# Design review of a nanobody against a Treponema carbon monoxide dehydrogenase subunit

The target was the small subunit of an aerobic-type carbon monoxide dehydrogenase from Treponema, possibly just one domain of it.

Target sequence: MKIPVTLNKTKVILDAQADEPLVKVLHKNGCPSVKSACMEGACGACTVLLNEVPVASCKIPAGLVKDMEIITLDYFEKSDFFTIIMDGFNKAGIKLCGYCNSGKIFSAYQILKNTKIPTRQEIKEQMKHLSSCCTDLETLVNGVIYAMQLQAKRLKRVTKIEGEK

Starting nanobody: QVQLQESGGGLVQAGGSLRLSCAKSGRTFRREVMGWFRQAPGKEREFVAAINWGIDKENYADSVKGRFTILRDKGMNTAYLQMNSLEPEDTAVYYCAALLQDPNPVGGIFFWGQGTQVTVSS

Predicted complex (target, then binder):
Amino acid sequence: MKIPVTLNKTKVILDAQADEPLVKVLHKNGCPSVKSACMEGACGACTVLLNEVPVASCKIPAGLVKDMEIITLDYFEKSDFFTIIMDGFNKAGIKLCGYCNSGKIFSAYQILKNTKIPTRQEIKEQMKHLSSCCTDLETLVNGVIYAMQLQAKRLKRVTKIEGEK
Amino acid sequence: QVQLQESGGGLVQAGGSLRLSCAKSGRTFRREVMGWFRQAPGKEREFVAAINWGIDKENYADSVKGRFTILRDKGMNTAYLQMNSLEPEDTAVYYCAALLQDPNPVGGIFFWGQGTQVTVSS
């Protein structure tokens, strides 16, 4: 079937079987940052943004994504959000393995783009399902909090996070 | 734990109508993409219809446009597929599909339903 999408800000038409895993379709369209490992949605390697939501592309049937926007990690690496997230992760001592990167980075993105500032406990609850292969949950949450603080400094959103401490 | 359960399948004469239901069990989700796929014997599973409630966008396969309509109830726990002017070629197992989103945990989670049989006799 023909599946029009916006892939990394470019309108393209994907040609795929309706129930073909999205990760396989993206590989055919030259998206090297999208990896496949477990194919069960667990490892985070195949995570993309689908209409701004992190999803395991290995679990998504291609026919479902018609008229949606897909952002892969290699495109997201050009963004200010990526820089802020990676600076926060580095400050927390997080060293990503190269496989789980997309899952953790895009999940942090979903938290950072929220207009409401979550508590530490809320961040823990939001991220507790993520793989622990590179870092434990407490360290991951520290990295997200550091990223939120860096975001506030860059955007001069001081009033939104002064109560964080 | 979320599960999808289809109902409303059965035997119907050509030109008739059926309404399929897909009920979600478990907790509510903030955003949903709900869809229907179908598989006839010996054929690959094909796309039928989907709705993205985040942008109020409906998509239909060309073979069902004007005959099928995707609907939801107000509680957003049940999606429907209204199938009118049924043809023998619509005979298949129909599967509900859902991409469910919640900020806790972050991200979207995809589910297939069990399937329900629709048989259209001539």

The site centred on a hydrophobic patch formed by the target's V53 to A56 strand, I60, P61 and L64. Polar target residues bordered it, including D19, D67, Q110, Q126 and H129. The starting binder covered this surface mainly with CDR3 and its framework.

Every structure and binding change described here was computed from modelled interfaces, and none was measured. Numbering is sequential along each chain and follows no antibody scheme.

## 1. V106->L and G108->D

Together, the CDR3 mutations V106->L and G108->D sharply decreased predicted affinity, and the starting design remained the running best. Binder V106 had packed against target S107, Q110, I111 and Q126, whereas leucine kept only Q126 and lost the backbone hydrogen bonds. Binder D108 lost glycine's backbone bond to target P54. A charge may be poorly suited to this hydrophobic strand, though neither mutation was tested alone.

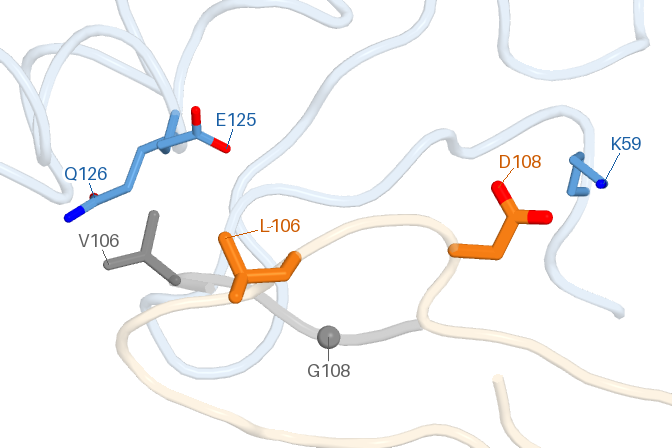
V106->L and G108->D near target K59, E125 and Q126, with the old binder laid onto the new pose, old side chains gray, new ones orange and target residues blue. Dashes in these pictures mark polar contacts in a single prediction; the description keeps to bonds found in a majority of the models.

## 2. G107->I

Predicted affinity increased with G107->I in CDR3, making this design the running best. Glycine's backbone had hydrogen-bonded to target Q110, while isoleucine packed against target H129. Nearby, binder P105 gained contact with target Q126, and binder V106 left target S107 and I111. The added nonpolar surface probably outweighed what the loop gave up.

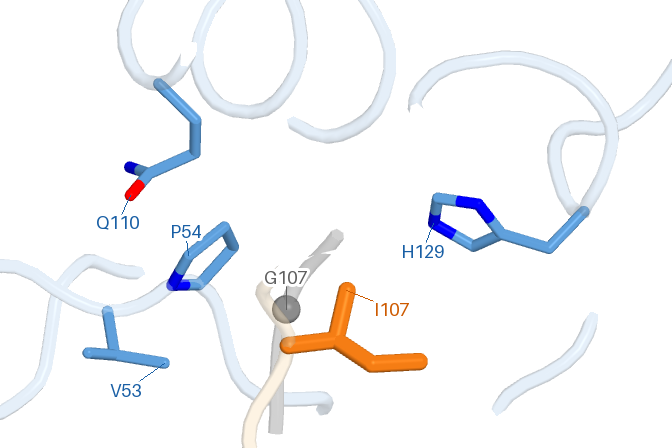
G107->I with target V53, P54, Q110 and H129.

## 3. R30->I

R30->I in CDR1 left predicted affinity about level and was not kept. Neither residue made steady contact with the target, which probably explains the indifference. Binder V33 lost its packing against target L64 at no evident cost.

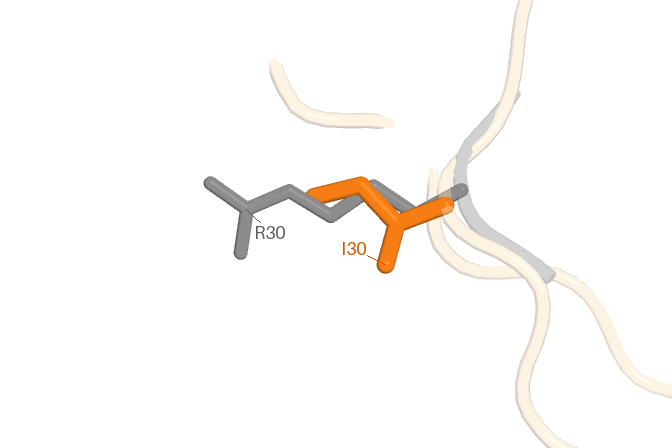
R30->I, with no target residue close enough to draw.

## 4. D102->R

The CDR3 charge reversal D102->R was expected neither to help nor to hurt, so the running best stood. Aspartate had no lasting partner on the target, and arginine found none either, suggesting that charge here mattered little.

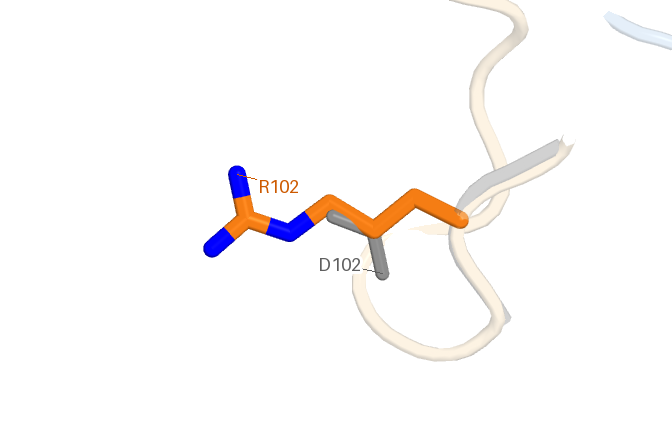
D102->R, with no target residue within drawing range.

## 5. V106->Y

With V106->Y, predicted affinity hardly moved, and valine was retained. Tyrosine preserved the packing against target Q110 and the backbone hydrogen bond to Q126, while trading contact with V53 for packing against Q126. Binder N104 also gained a hydrogen bond to that glutamine. This polar edge seemed to have room for a ring without rewarding it.

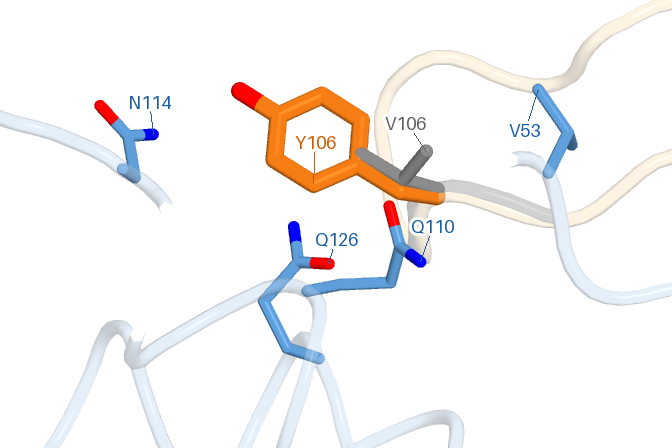
V106->Y with target V53, Q110, N114 and Q126.

## 6. I55->P and F110->N

Combining I55->P in CDR2 with F110->N in CDR3 was expected to hurt greatly, and both were dropped. Binder F110 had rested on target I60, P61 and L64, but asparagine packed only against K59. Binder I55 had merely grazed target D67, and proline made no steady contact. The pose shifted, and the salt bridge from binder K57 to target D67 broke. Taking the ring off the hydrophobic patch was a plausible cause, although proline may also have distorted CDR2.

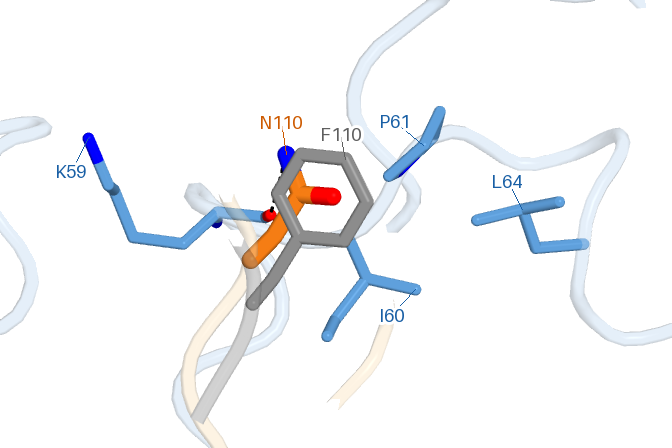
F110->N with target K59, I60, P61 and L64.

## 7. A50->V

A50->V in CDR2 caused a large decrease in predicted affinity and was discarded. Valine packed against target L64, which alanine had only brushed. However, binder R45 lost its salt bridge to target D19, and binder V106 lost its backbone bond to target Q126. The extra bulk may have changed how the binder sat, costing more than the new packing returned.

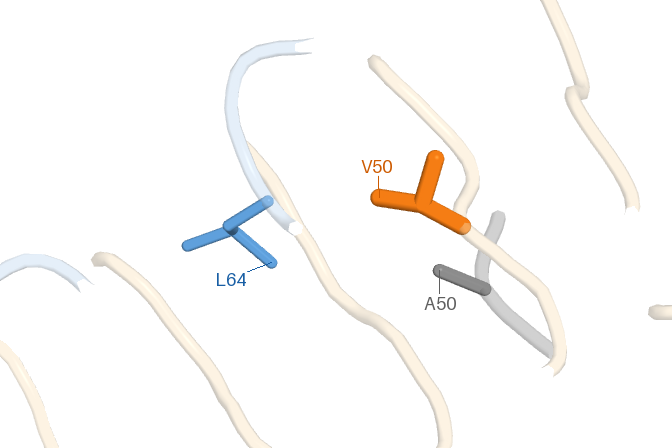
A50->V with target L64.

## 8. F110->R

Predicted affinity fell steeply with F110->R, leaving the running best unchanged. Arginine gave up the ring's contacts with target I60, P61 and L64 and formed no steady replacements. The salt bridge to target D19 also disappeared, as did binder V106's hold on target Q110 and Q126. This single mutation suggested that a flexible, charged side chain could not stand in for an aromatic ring on that patch.

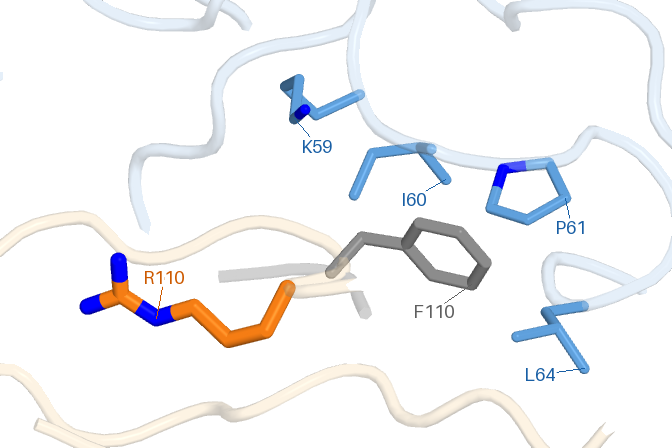
F110->R with target K59, I60, P61 and L64.

## 9. N104->S

N104->S in CDR3 made no appreciable difference to predicted affinity and was set aside. Asparagine had lightly touched target E125 and Q126, and serine brushed only E125, so there was probably little to lose. Binder I107 also lost contact with target H129, suggesting that this contact alone did not explain the gain in design 2.

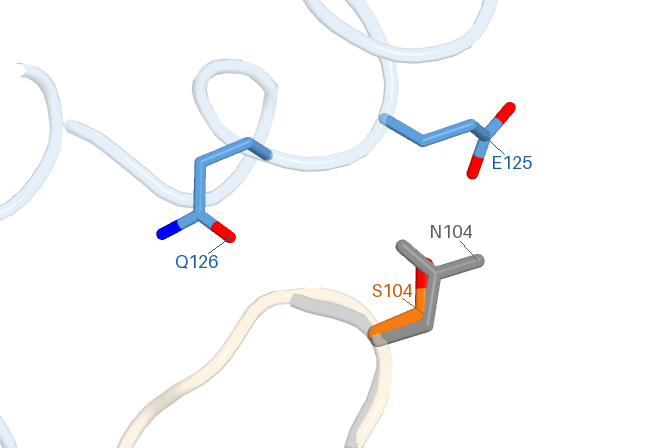
N104->S with target E125 and Q126.

## 10. V106->F

V106->F held predicted affinity roughly steady, and the running best again kept valine. Phenylalanine maintained the packing against target Q110 and the backbone bond to Q126 but lost V53. As with tyrosine, a larger side chain appeared acceptable while those interactions survived.

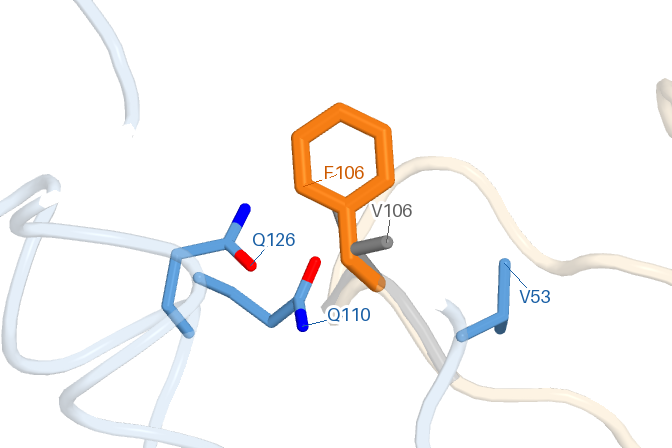
V106->F with target V53, Q110 and Q126.

## 11. V106->T and F110->Y

The pair V106->T and F110->Y was expected to hurt badly and was not carried forward. Tyrosine still covered target I60, P61 and L64. Threonine, however, only skimmed target P54 and Q110 and lost the backbone bond to Q126, while binder R45 lost its salt bridge. The contacts pointed more toward the polar threonine than the tyrosine, but this design could not separate them.

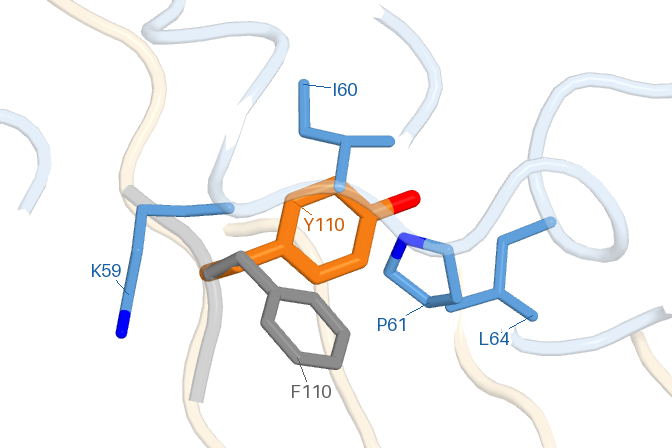
F110->Y with target K59, I60, P61 and L64.

## 12. L99->P and G108->V

Together, the CDR3 mutations L99->P and G108->V increased predicted affinity, and they joined G107->I in the running best. Binder V108 kept the backbone bond to target P54, added another to A56 and packed against V55. Proline gave up leucine's glancing contacts with the hydrophobic patch.

The pose shifted, leaving binder I107 among target T47, P54, V55, A56, G103 and L130, and binder F110 against target V55, K59, I60 and L64. Valine favors an extended backbone and may have improved pairing with the target strand, while proline may have reshaped the loop. The credit belonged to the pair.

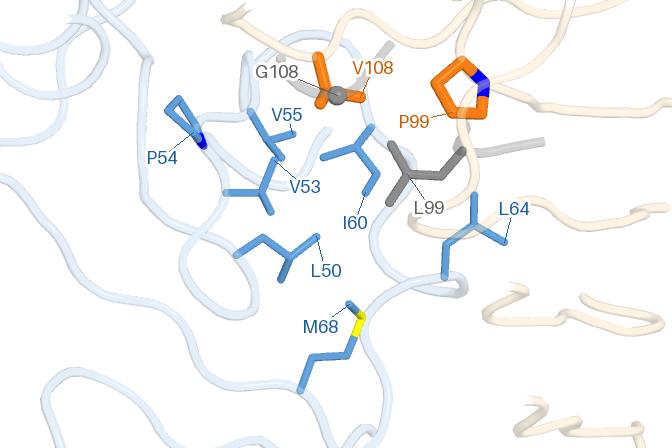
G108->V and L99->P with target L50, V53, P54, V55, I60, L64 and M68.

## 13. V108->I and F110->Y

Predicted affinity after V108->I and F110->Y was about that of the new running best, and neither was adopted. Isoleucine, branched like valine, preserved the strand pairing and added packing against target V53. Tyrosine kept phenylalanine's partners. Both mutations appeared conservative enough for this pose.

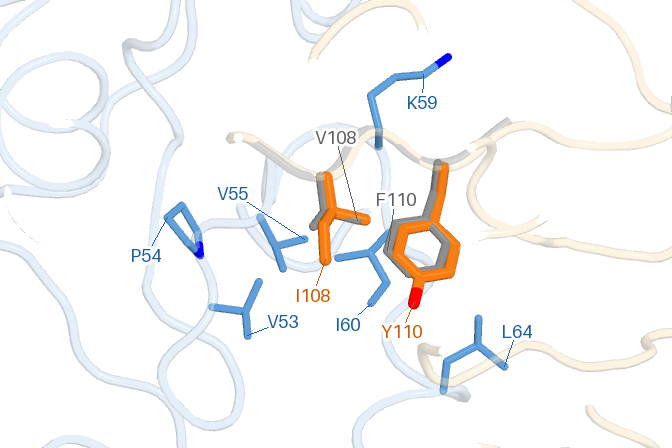
F110->Y and V108->I with target V53, P54, V55, K59, I60 and L64.

## 14. R31->I and F110->A

R31->I in CDR1 with F110->A decreased predicted affinity, so the running best stood. Isoleucine reached target L50, V53 and M68, where arginine had made no steady contact. Alanine formed a backbone bond with target K59 and packed against I60 and P61, but lost V55 and L64. Binder E44 also lost its hydrogen bond to target Q17. The new CDR1 packing may have been too little to offset the missing ring, though the two effects were not isolated.

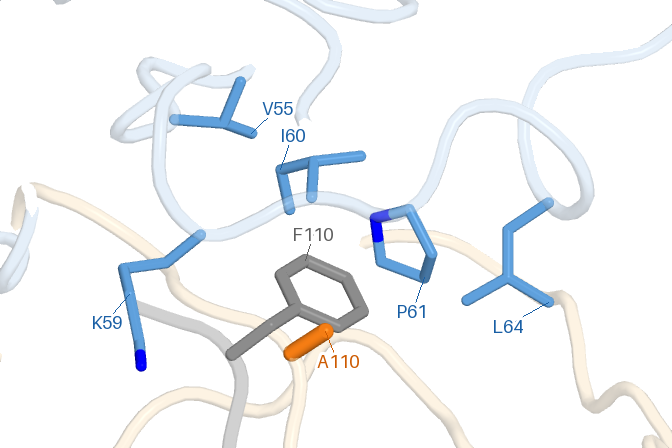
F110->A with target V55, K59, I60, P61 and L64.

## 15. I107->S and I109->A

In CDR3, I107->S and I109->A were expected to hurt severely, and both isoleucines stayed. Serine replaced the broad packing of binder I107 with a hydrogen bond to the backbone of target A56. Alanine still touched target K59, as binder I109 had. Lost hydrophobic burial at binder position 107 was therefore the likelier cause.

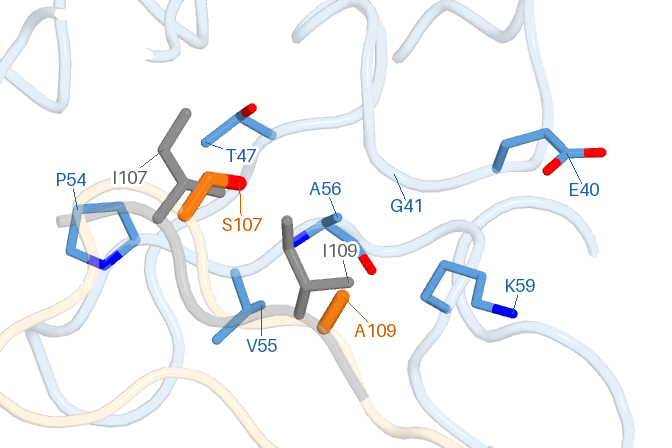
I107->S and I109->A with target E40, G41, T47, P54, V55, A56 and K59.

## 16. P105->T

P105->T in CDR3 left predicted affinity essentially unchanged and was not kept. Proline had packed against target Q126 and H129, and threonine retained only H129. Binder P103 and N104 lost their contacts with that histidine, but binder V106 gained a backbone bond to target Q126, which may have compensated.

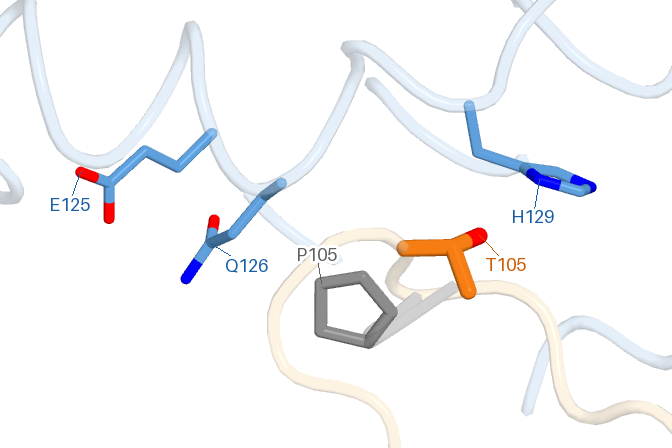
P105->T with target E125, Q126 and H129.

## 17. P105->G

Predicted affinity decreased with P105->G, so proline remained. Glycine made only faint contact with target Q126 and H129. Binder P103 and N104 again let go of H129, this time with no new bond in exchange, and binder F110 lost target K59. Unlike threonine, glycine offered no side chain to pack, and it probably loosened the loop.

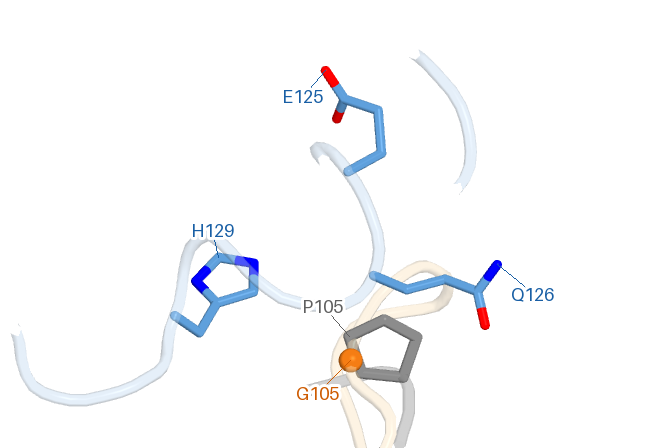
P105->G with target E125, Q126 and H129.

## The overall best design

Design 12 was the best overall, carrying L99->P, G107->I and G108->V. Its predicted affinity was far higher than that of the starting nanobody, and its interface was modelled with confidence.

Final sequence: QVQLQESGGGLVQAGGSLRLSCAKSGRTFRREVMGWFRQAPGKEREFVAAINWGIDKENYADSVKGRFTILRDKGMNTAYLQMNSLEPEDTAVYYCAAPLQDPNPVIVIFFWGQGTQVTVSS

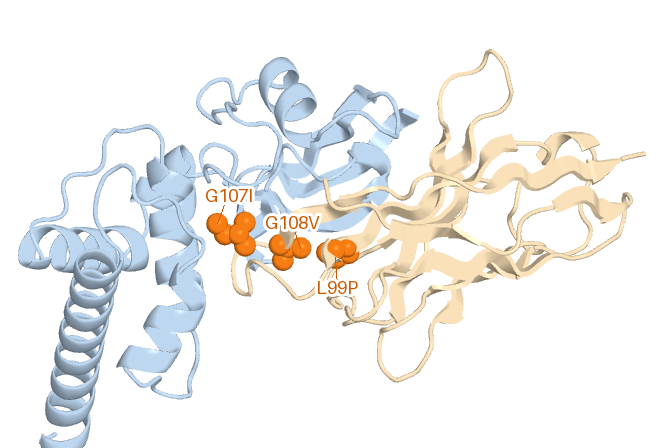
The final complex, with the target pale blue, the binder pale orange and the side chains that differ from the start as orange spheres.

## What this target wants from a binder

The predictions favored a hydrophobic CDR3 segment paired with the target's P54 to A56 strand. On the binder, that meant a well-packed isoleucine at 107, a branched valine or isoleucine at 108 (tested only alongside P99), and an aromatic ring at 110 over target I60 and L64. Phenylalanine was the safer ring, since tyrosine was tolerated in only one of its two designs. At the polar edge, binder position 105 accepted proline or threonine against target H129. Position 106 accepted valine or an aromatic residue in the earlier pose, where mutations at 30, 102 and 104 brought no benefit.

Outside CDR3, binder F37, F47 and W112 supplied packing, while R45 and K57 formed salt bridges with target D19 and D67. Every design that lost either bridge had much lower predicted affinity, although neither bridge was tested directly.

The predictions argued against binder arginine at 110, valine at 50 and glycine at 105. With less certainty, because they came in paired mutations, they also disfavored asparagine or alanine at 110, serine at 107, aspartate at 108, and leucine or threonine at 106.